# Nanobody variants against a HigA family antidote protein

Target, a bacterial addiction module antidote protein of the HigA family: MKAKKLSPVHPGEVLLEEFLLPLGLSQNRLALDIGVPARRINEIVHEKRAVTADTALRLARYFNMSAQFWSGLQMDYDLDMAEDRLASRLDREVRPRAA

Starting nanobody (VHH): QGQLVESGGGLVQPGGSLRLSCADAGDLFRRSFMAWYRQAPGKERELVARIFTEGEMIYADFVKGRFTISRDNAKSTLYLQMNSLKPEDTAMYYCARNIPGSRRNAYWGQGTRVTVSA

A model of the two together, with the target as the first chain:
């Protein structure tokens, strides 16, 4: 059995562990307060849905922070997932431009 | 195993101010989410404020603009400036360090006592 690579950090983990739980906010309360269906928040928290620009803007306004905080977490996640899939292929298929 | 050491607690009159510090002896401070929590006698530990790696901050509702969290990455130190203190703010104040992706495994300091007495 091969060792598994470490999982990238999904924005849903950060939303649940660093915001909702410590602040005592439910997923339903958050969804109501930012004007989205509760299912959207649930799927983000369960890492089945990406944080889109729309959601990032709503979360940023609600928590009084930048939308780039949320979009950045999503971008980092997407890049980490892609690197895991593309591993050795990038070295074989892409030749760096000479500096 | 990094150590978190809080300081700056003490006895203060209502309306007074205190500045708490939390020195992180480890080398992961800059990459960590940092927070202050508090626990009054007979109550559950509750979040006061959190500051993220790029300086974004969230505050519990009861803070109402009276407290300011900040971090100094060069000194590996977390701060909590507490103004307009009330007797309800009396508690042990704890520094917490979370590494992103480390679910439920926050590292805690030993705490510093704040007493606001009328």
């Amino acid at each position: 059995m091969k060792a598994k690579k470490l999982s990238p950090v999904h924005p849903g983990e950060v939303l649940l562990e660093e915001f909702l739980l410590p602040l005592g906010l439910s997923q339903n309360r958050l969804a109501l307060d930012i004007g989205v269906p509760a299912r959207r928040i649930n799927e983000i928290v369960h890492e089945k849905r990406a944080v889109t620009a729309d959601t990032a803007l709503r979360l940023a306004r609600y928590f009084n922070m930048s939308a780039q905080f949320w979009s950045g977490l999503q971008m980092d996640y997407d890049l980490d997932m892609a690197e895991d899939r593309l591993a050795s292929r990038l070295d074989r298929e892409v030749r760096p431009r000479a500096a | 195993q990094g150590q978190l050491v809080e300081s700056g607690g003490g006895l203060v009159q209502p309306g007074g101010s205190l500045r708490l510090s939390c020195a992180d002896a480890g080398d992961l401070f800059r990459r960590s989410f940092m927070a202050w929590y508090r626990q009054a006698p007979g109550k559950e530990r509750e979040l006061v404020a959190r500051i993220f790696t790029e300086g974004e901050m969230i505050y519990a509702d009861f803070v109402k603009g009276r407290f300011t969290i900040s971090r100094d990455n060069a000194k590996s130190t977390l701060y909590l400036q507490m103004n307009s203190l009330k007797p309800e703010d009396t508690a042990m104040y704890y520094c917490a360090r979370n590494i992103p992706g480390s679910r439920r495994n926050a590292y805690w300091g030993q705490g510093t006592r704040v007493t606001v007495s009328a």

The site was mostly helical. On the target, Glu13, Glu17 and Glu18 formed an acidic patch with the loop residue Glu47, while Phe19, Pro22, Leu23, Met65 and Phe69 offered a hydrophobic surface. The starting nanobody met the acidic patch with Phe33 of CDR1, Arg50 of CDR2, and Asn98 and Arg103 of CDR3. It covered the hydrophobic surface with framework Leu47 and with Phe52, Glu56 and Ile58 of CDR2. Numbering is sequential along each chain and follows no antibody scheme.

All structures were predicted, and the effect of each change was inferred from how the modelled interface was rated, so nothing here was measured. Each mutant was built on and compared with the baseline, meaning the best design up to that point.

## CDR2 at the target's aromatic residues

F52M was predicted to bind worse than the starting design, which remained the baseline. The binder's Phe52 had rested against target Glu18, Phe19 and Phe69. The mutant could not be placed reliably, so the methionine's contacts are unknown. A flat, rigid ring may suit the two target phenylalanines better than a flexible chain does, even a hydrophobic one.

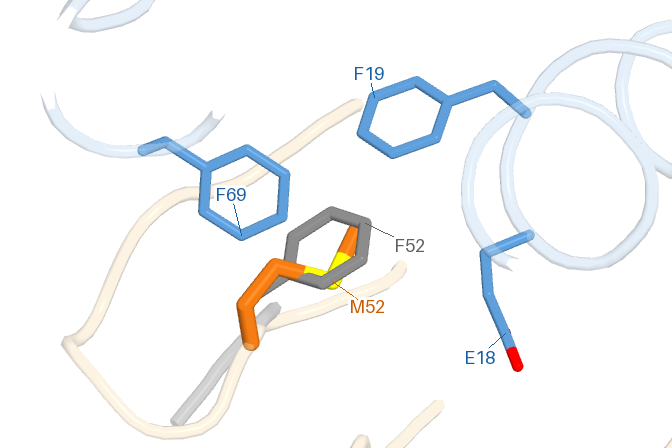
F52M is shown with target Glu18, Phe19 and Phe69, with the old side chain in gray, the new one in orange and target residues in blue. Each close-up shows one of several predicted models, with close polar atoms joined by dashes; the text goes by what most predictions agree on, which may be fewer bonds.

## CDR3 at the acidic patch

N98R improved predicted binding and became part of the baseline. The binder's Asn98 had hydrogen-bonded to target Glu18, and arginine formed a salt bridge with the same residue. Elsewhere, binder Glu56 gained a hydrogen bond to target Ser66. A long, positively charged side chain probably complemented the clustered glutamates better than a short, neutral amide.

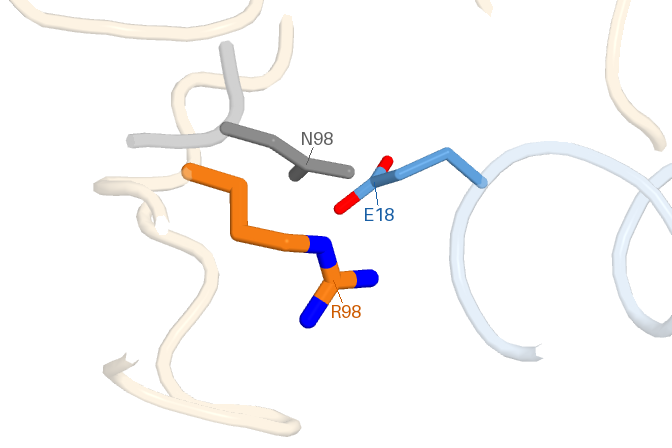
N98R is shown beside target Glu18.

With R103F, the nanobody was predicted to bind worse, and the change was dropped. Binder Arg103 had lain along target Glu13 and Glu17 and formed salt bridges with Glu13 and Glu47. Phenylalanine made no consistent contact with the target, presumably because an uncharged ring had little to offer these carboxylates.

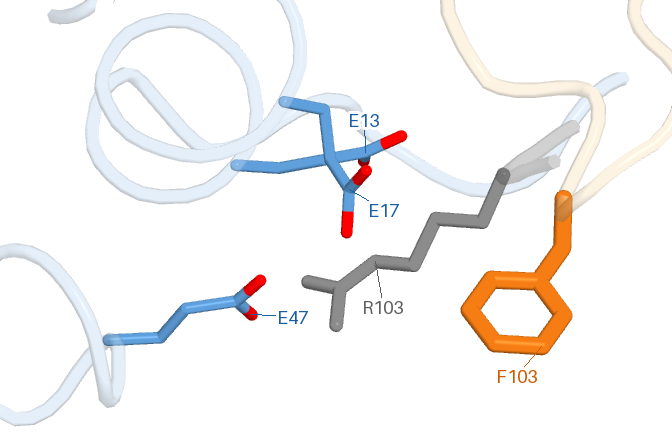
R103F is shown with target Glu13, Glu17 and Glu47.

## Hydrophobic contacts of CDR2 and CDR3

The double mutant I58Y/P100L was predicted to bind far worse, and neither change was kept. In the baseline, binder Ile58 sat against target Phe19 and Leu23, while binder Pro100 only brushed the target loop residues Leu6 and Val9. No dependable arrangement of the mutant complex emerged. Tyrosine may have been too bulky, or losing proline may have loosened CDR3, but the two effects could not be separated.

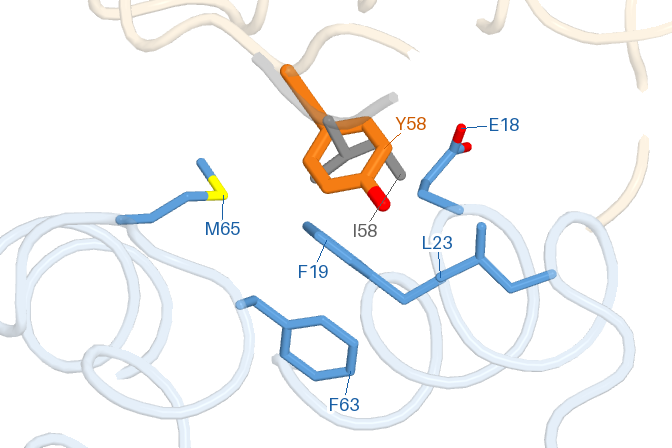
I58Y is shown with target Glu18, Phe19, Leu23, Phe63 and Met65.

## The CDR3 arginines

R98Y caused a large drop in predicted binding, so the baseline kept Arg98. That arginine had formed a salt bridge with target Glu18, whereas the tyrosine mutant's position on the target was uncertain. Tyrosine can donate a hydrogen bond, but it has no positive charge, and its stiff ring may have fitted poorly among the glutamates.

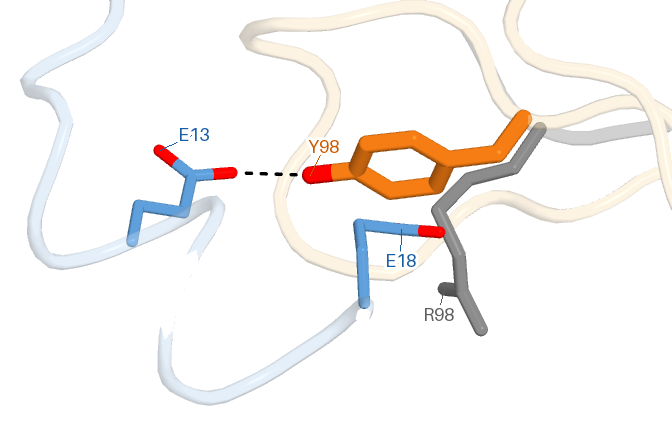
R98Y is shown next to target Glu13 and Glu18.

The R103L mutant was expected to bind much worse than the baseline and was set aside. It lacked the arginine that had contacted target Glu13, Glu17 and Glu47, and its modelled complex was too uncertain to read contacts from. Together with the phenylalanine result, this suggested that hydrophobic bulk could not replace charge at binder position 103.

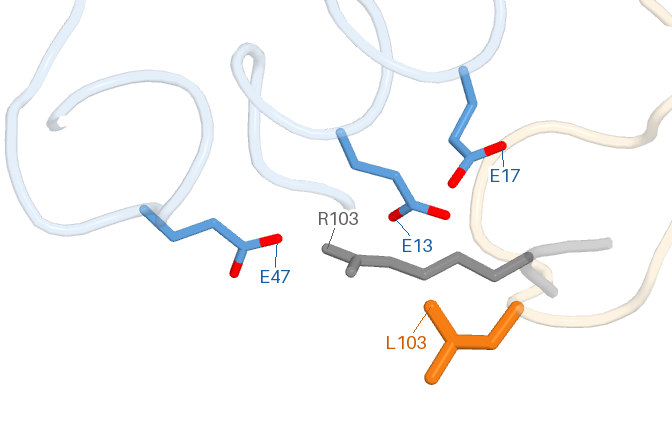
R103L is shown with target Glu13, Glu17 and Glu47.

## The edge of CDR2

E54N was predicted to bind better and joined N98R in the baseline. Binder Glu54 had made no lasting contact with the target, and asparagine only grazed target Phe69. Its neighbours shifted as well: binder Phe52 reached target Met65, and binder Glu56 left target Phe69 to settle against target Ser66 and hydrogen-bond to its backbone. The benefit may have come from this adjustment of the loop, or from removing a negative charge near an acidic site.

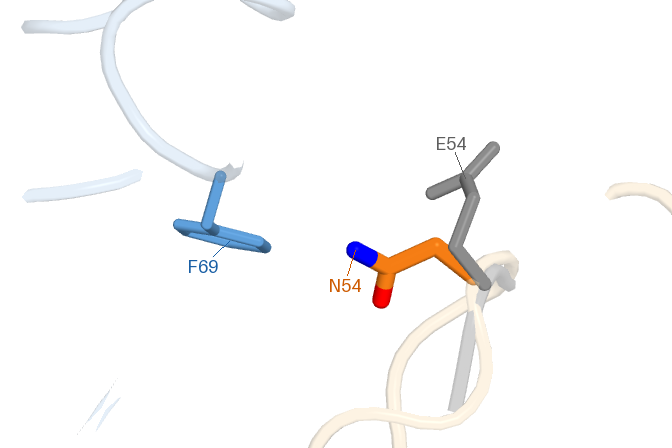
E54N is shown beside target Phe69.

## Side chains facing the acidic and aromatic patches

R103F, now made on the N98R/E54N baseline, was again predicted to bind worse and was not kept. Here binder Arg103 had lain against target Glu13 and Glu17, with salt bridges to Glu17 and Glu47, while the phenylalanine only skimmed Glu13. Binder Ile58 gained contact with target Leu23, and binder Arg98 gained a salt bridge to target Glu17, but these apparently did not make up for the loss.

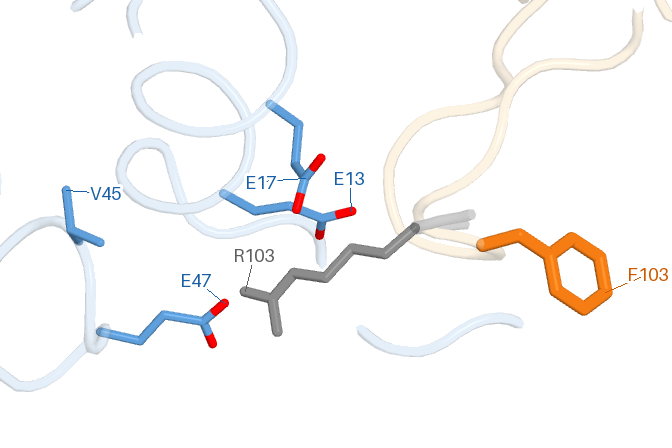
R103F is shown among target Glu13, Glu17, Val45 and Glu47.

For F52P, predicted binding was far worse, and the baseline stood. Binder Phe52 had by then been in contact with target Glu18, Phe19, Met65 and Phe69, and the proline mutant could not be positioned with confidence. Like methionine, proline removed the aromatic ring. It also has a shorter reach and restricts the backbone, which could account for the heavier penalty.

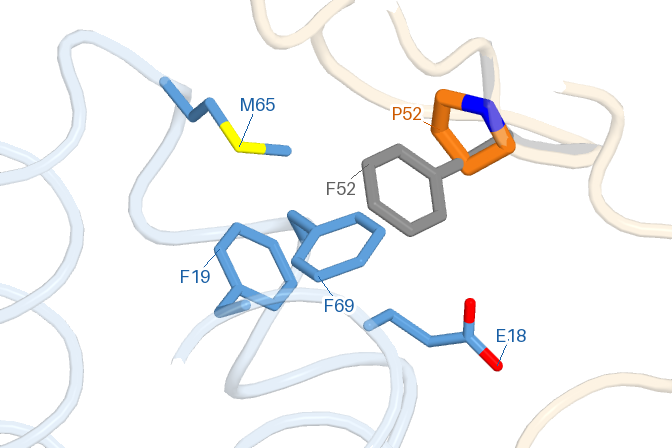
F52P is laid onto the earlier design's pose, with target Glu18, Phe19, Met65 and Phe69.

## The CDR3 tip and the target's N-terminal loop

I99D was predicted to bind much worse and was discarded. Binder Ile99 had only light contact with target Leu6, and aspartate found no steady partner. Further along CDR3, Pro100 lost its contact with target Val9, and the backbone of binder Gly101 lost its hydrogen bond to target Glu13. A new negative charge near the acidic patch may have displaced the loop, which would explain why a residue with so little direct contact mattered so much.

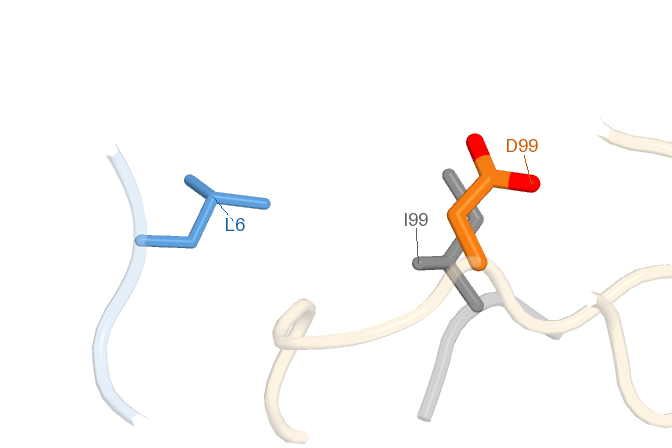
I99D is shown near target Leu6.

P100I weakened predicted binding, so the proline stayed. Binder Pro100 had been seated against target Val9, which isoleucine scarcely reached, and the backbone hydrogen bond from binder Gly101 to target Glu13 was again lost. Since isoleucine is also hydrophobic, proline's advantage probably lay in shaping the loop.

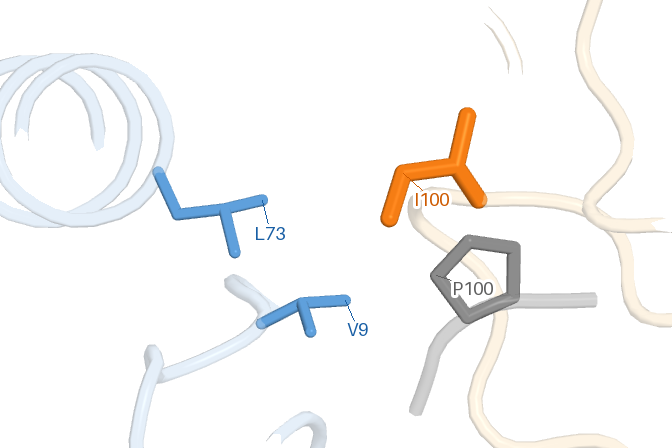
P100I is shown with target Val9 and Leu73.

Together, G101N/S102H gave a mutant that was predicted to bind worse and was not carried forward. Binder Asn101 lay against target Leu6, in place of glycine's backbone hydrogen bond to target Glu13. Binder Ser102 had been in marginal contact with target Glu13, and histidine made similarly faint contact with target Val9 and Glu13. Binder Pro100 also came away from Val9. The turn may need small residues, although neither change was tested alone.

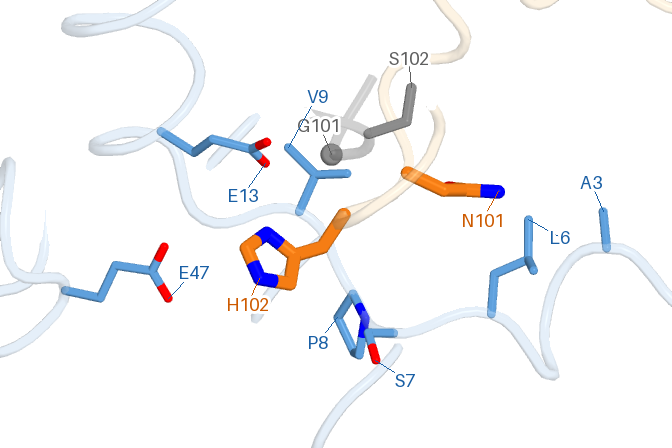
G101N/S102H is shown with nearby target residues, including Leu6, Val9, Glu13 and Glu47.

## CDR1 and the base of CDR3

D27T/R98Y left the nanobody with far worse predicted binding, and the baseline was unchanged. Binder Asp27 had no regular contact with the target, whereas binder Arg98 held the salt bridge to target Glu18. The mutant yielded no trustworthy complex. R98Y alone had been very damaging on an earlier baseline and could explain this result, leaving the effect of D27T unknown.

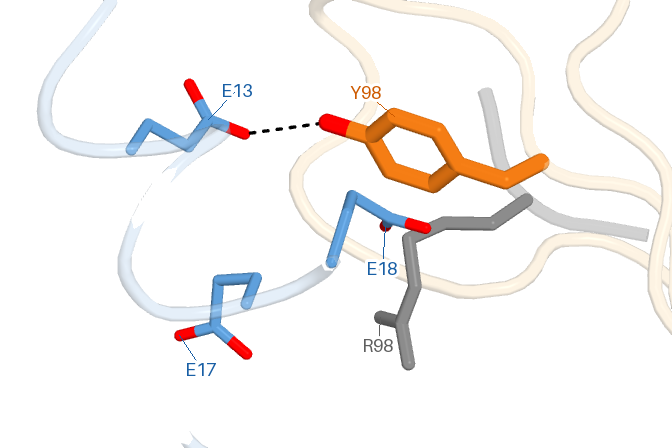
R98Y is shown with target Glu13, Glu17 and Glu18.

## CDR1 and CDR2 along the helical face

N54S was expected to bind worse, so asparagine was retained. Both side chains made only glancing contact with target Phe69, and the contacts did not explain the difference. Because serine is also neutral, removing the negative charge was probably not the whole reason asparagine was favored at binder position 54.

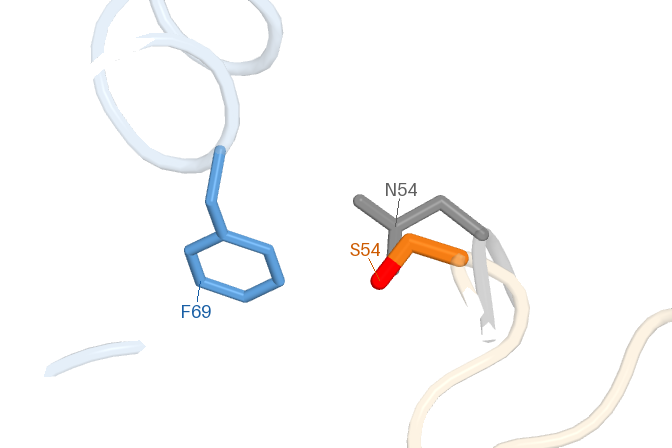
N54S is shown beside target Phe69.

F33N/I58L was predicted to bind far better, and both changes entered the baseline. Binder Phe33 had leaned on target Val14 and Glu18. Asparagine gave up Val14 but stayed against Glu18 and formed a hydrogen bond with it. Binder Ile58 had contacted only target Phe19 in the preceding baseline, while leucine reached both Phe19 and Leu23. Binder Phe52 lost its contact with target Glu18. A hydrogen-bond donor plausibly suited the carboxylate better than a ring did, and leucine's branching may have fitted the hydrophobic surface better, but the gain could not be assigned to either change alone.

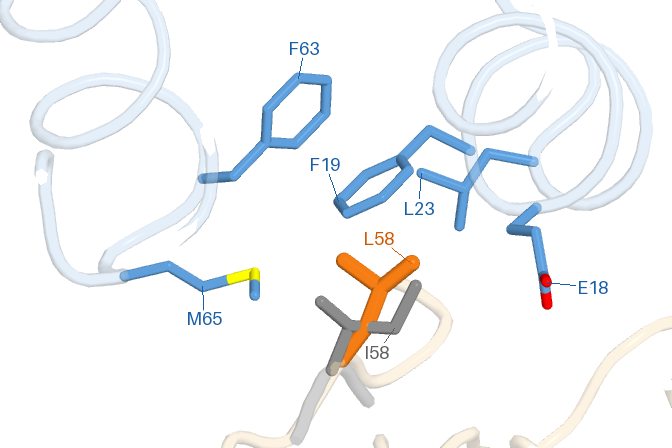
I58L is shown with target Glu18, Phe19, Leu23, Phe63 and Met65.

## The rim of the acidic patch

R104G left predicted binding about the same and was not adopted. Binder Arg104 had only just reached target Glu17, and glycine hydrogen-bonded to that residue through its backbone. Meanwhile, binder Arg103 no longer rested against target Glu13. These shifts may have offset each other, and the charge at position 104 seemed less important than that at 98 or 103.

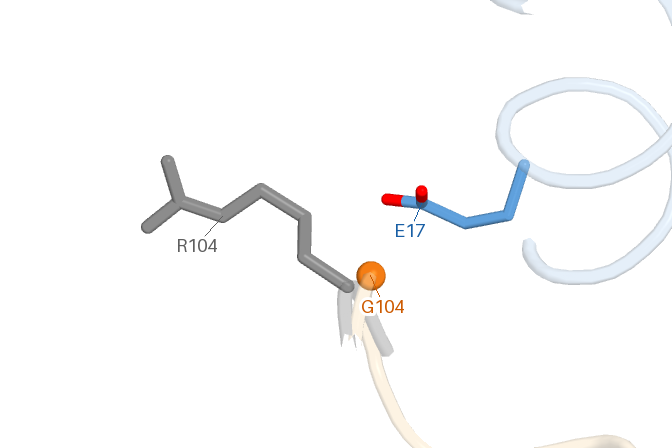
R104G is shown next to target Glu17.

## The whole interface

The best design overall carried F33N/E54N/I58L/N98R. It was predicted to bind far better than the starting nanobody, and its interface was modelled with confidence.

Final nanobody: QGQLVESGGGLVQPGGSLRLSCADAGDLFRRSNMAWYRQAPGKERELVARIFTNGEMLYADFVKGRFTISRDNAKSTLYLQMNSLKPEDTAMYYCARRIPGSRRNAYWGQGTRVTVSA

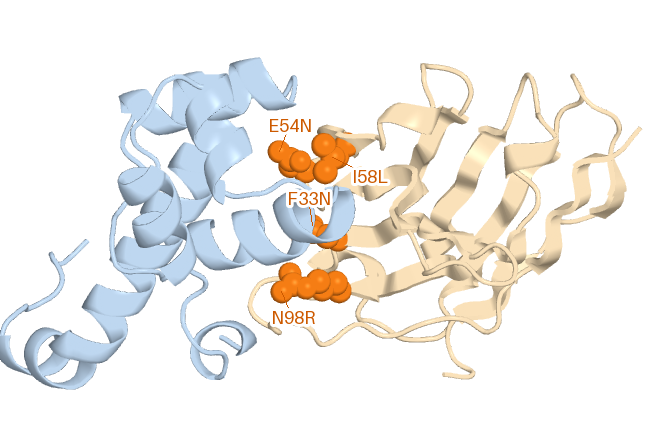
The final complex is shown with the target in pale blue, the binder in pale orange and the side chains that differ from the start as orange spheres.

At the acidic patch, the predictions favored positive charges and hydrogen-bond donors. Target Glu18 was the hub, taking a hydrogen bond from binder Asn33 and salt bridges from binder Arg50 and Arg98. In the final design, Arg98 also paired with target Glu13, and binder Arg103 paired with target Glu47.

On the hydrophobic surface, the favored binder had an aromatic ring at position 52, against target Phe19, Met65 and Phe69. Binder Leu47 covered target Pro22 and Leu23, and binder Leu58 covered target Phe19 and Leu23. At the edge, asparagine was the best residue tried at binder position 54, and binder Glu56 hydrogen-bonded to target Ser66. The case for the binder's Leu47, Arg50 and Glu56 rested on contacts alone, and its Asn33 and Leu58 were tested only as a pair.

The predictions also favored keeping Ile99, Pro100, Gly101 and Ser102 at the CDR3 tip, which set the proline against target Val9 and offered backbone hydrogen bonds to target Glu13. They argued against aspartate at binder position 99, bulkier residues in that turn, aromatic or aliphatic replacements for Arg103, tyrosine in place of Arg98, and loss of the Phe52 ring.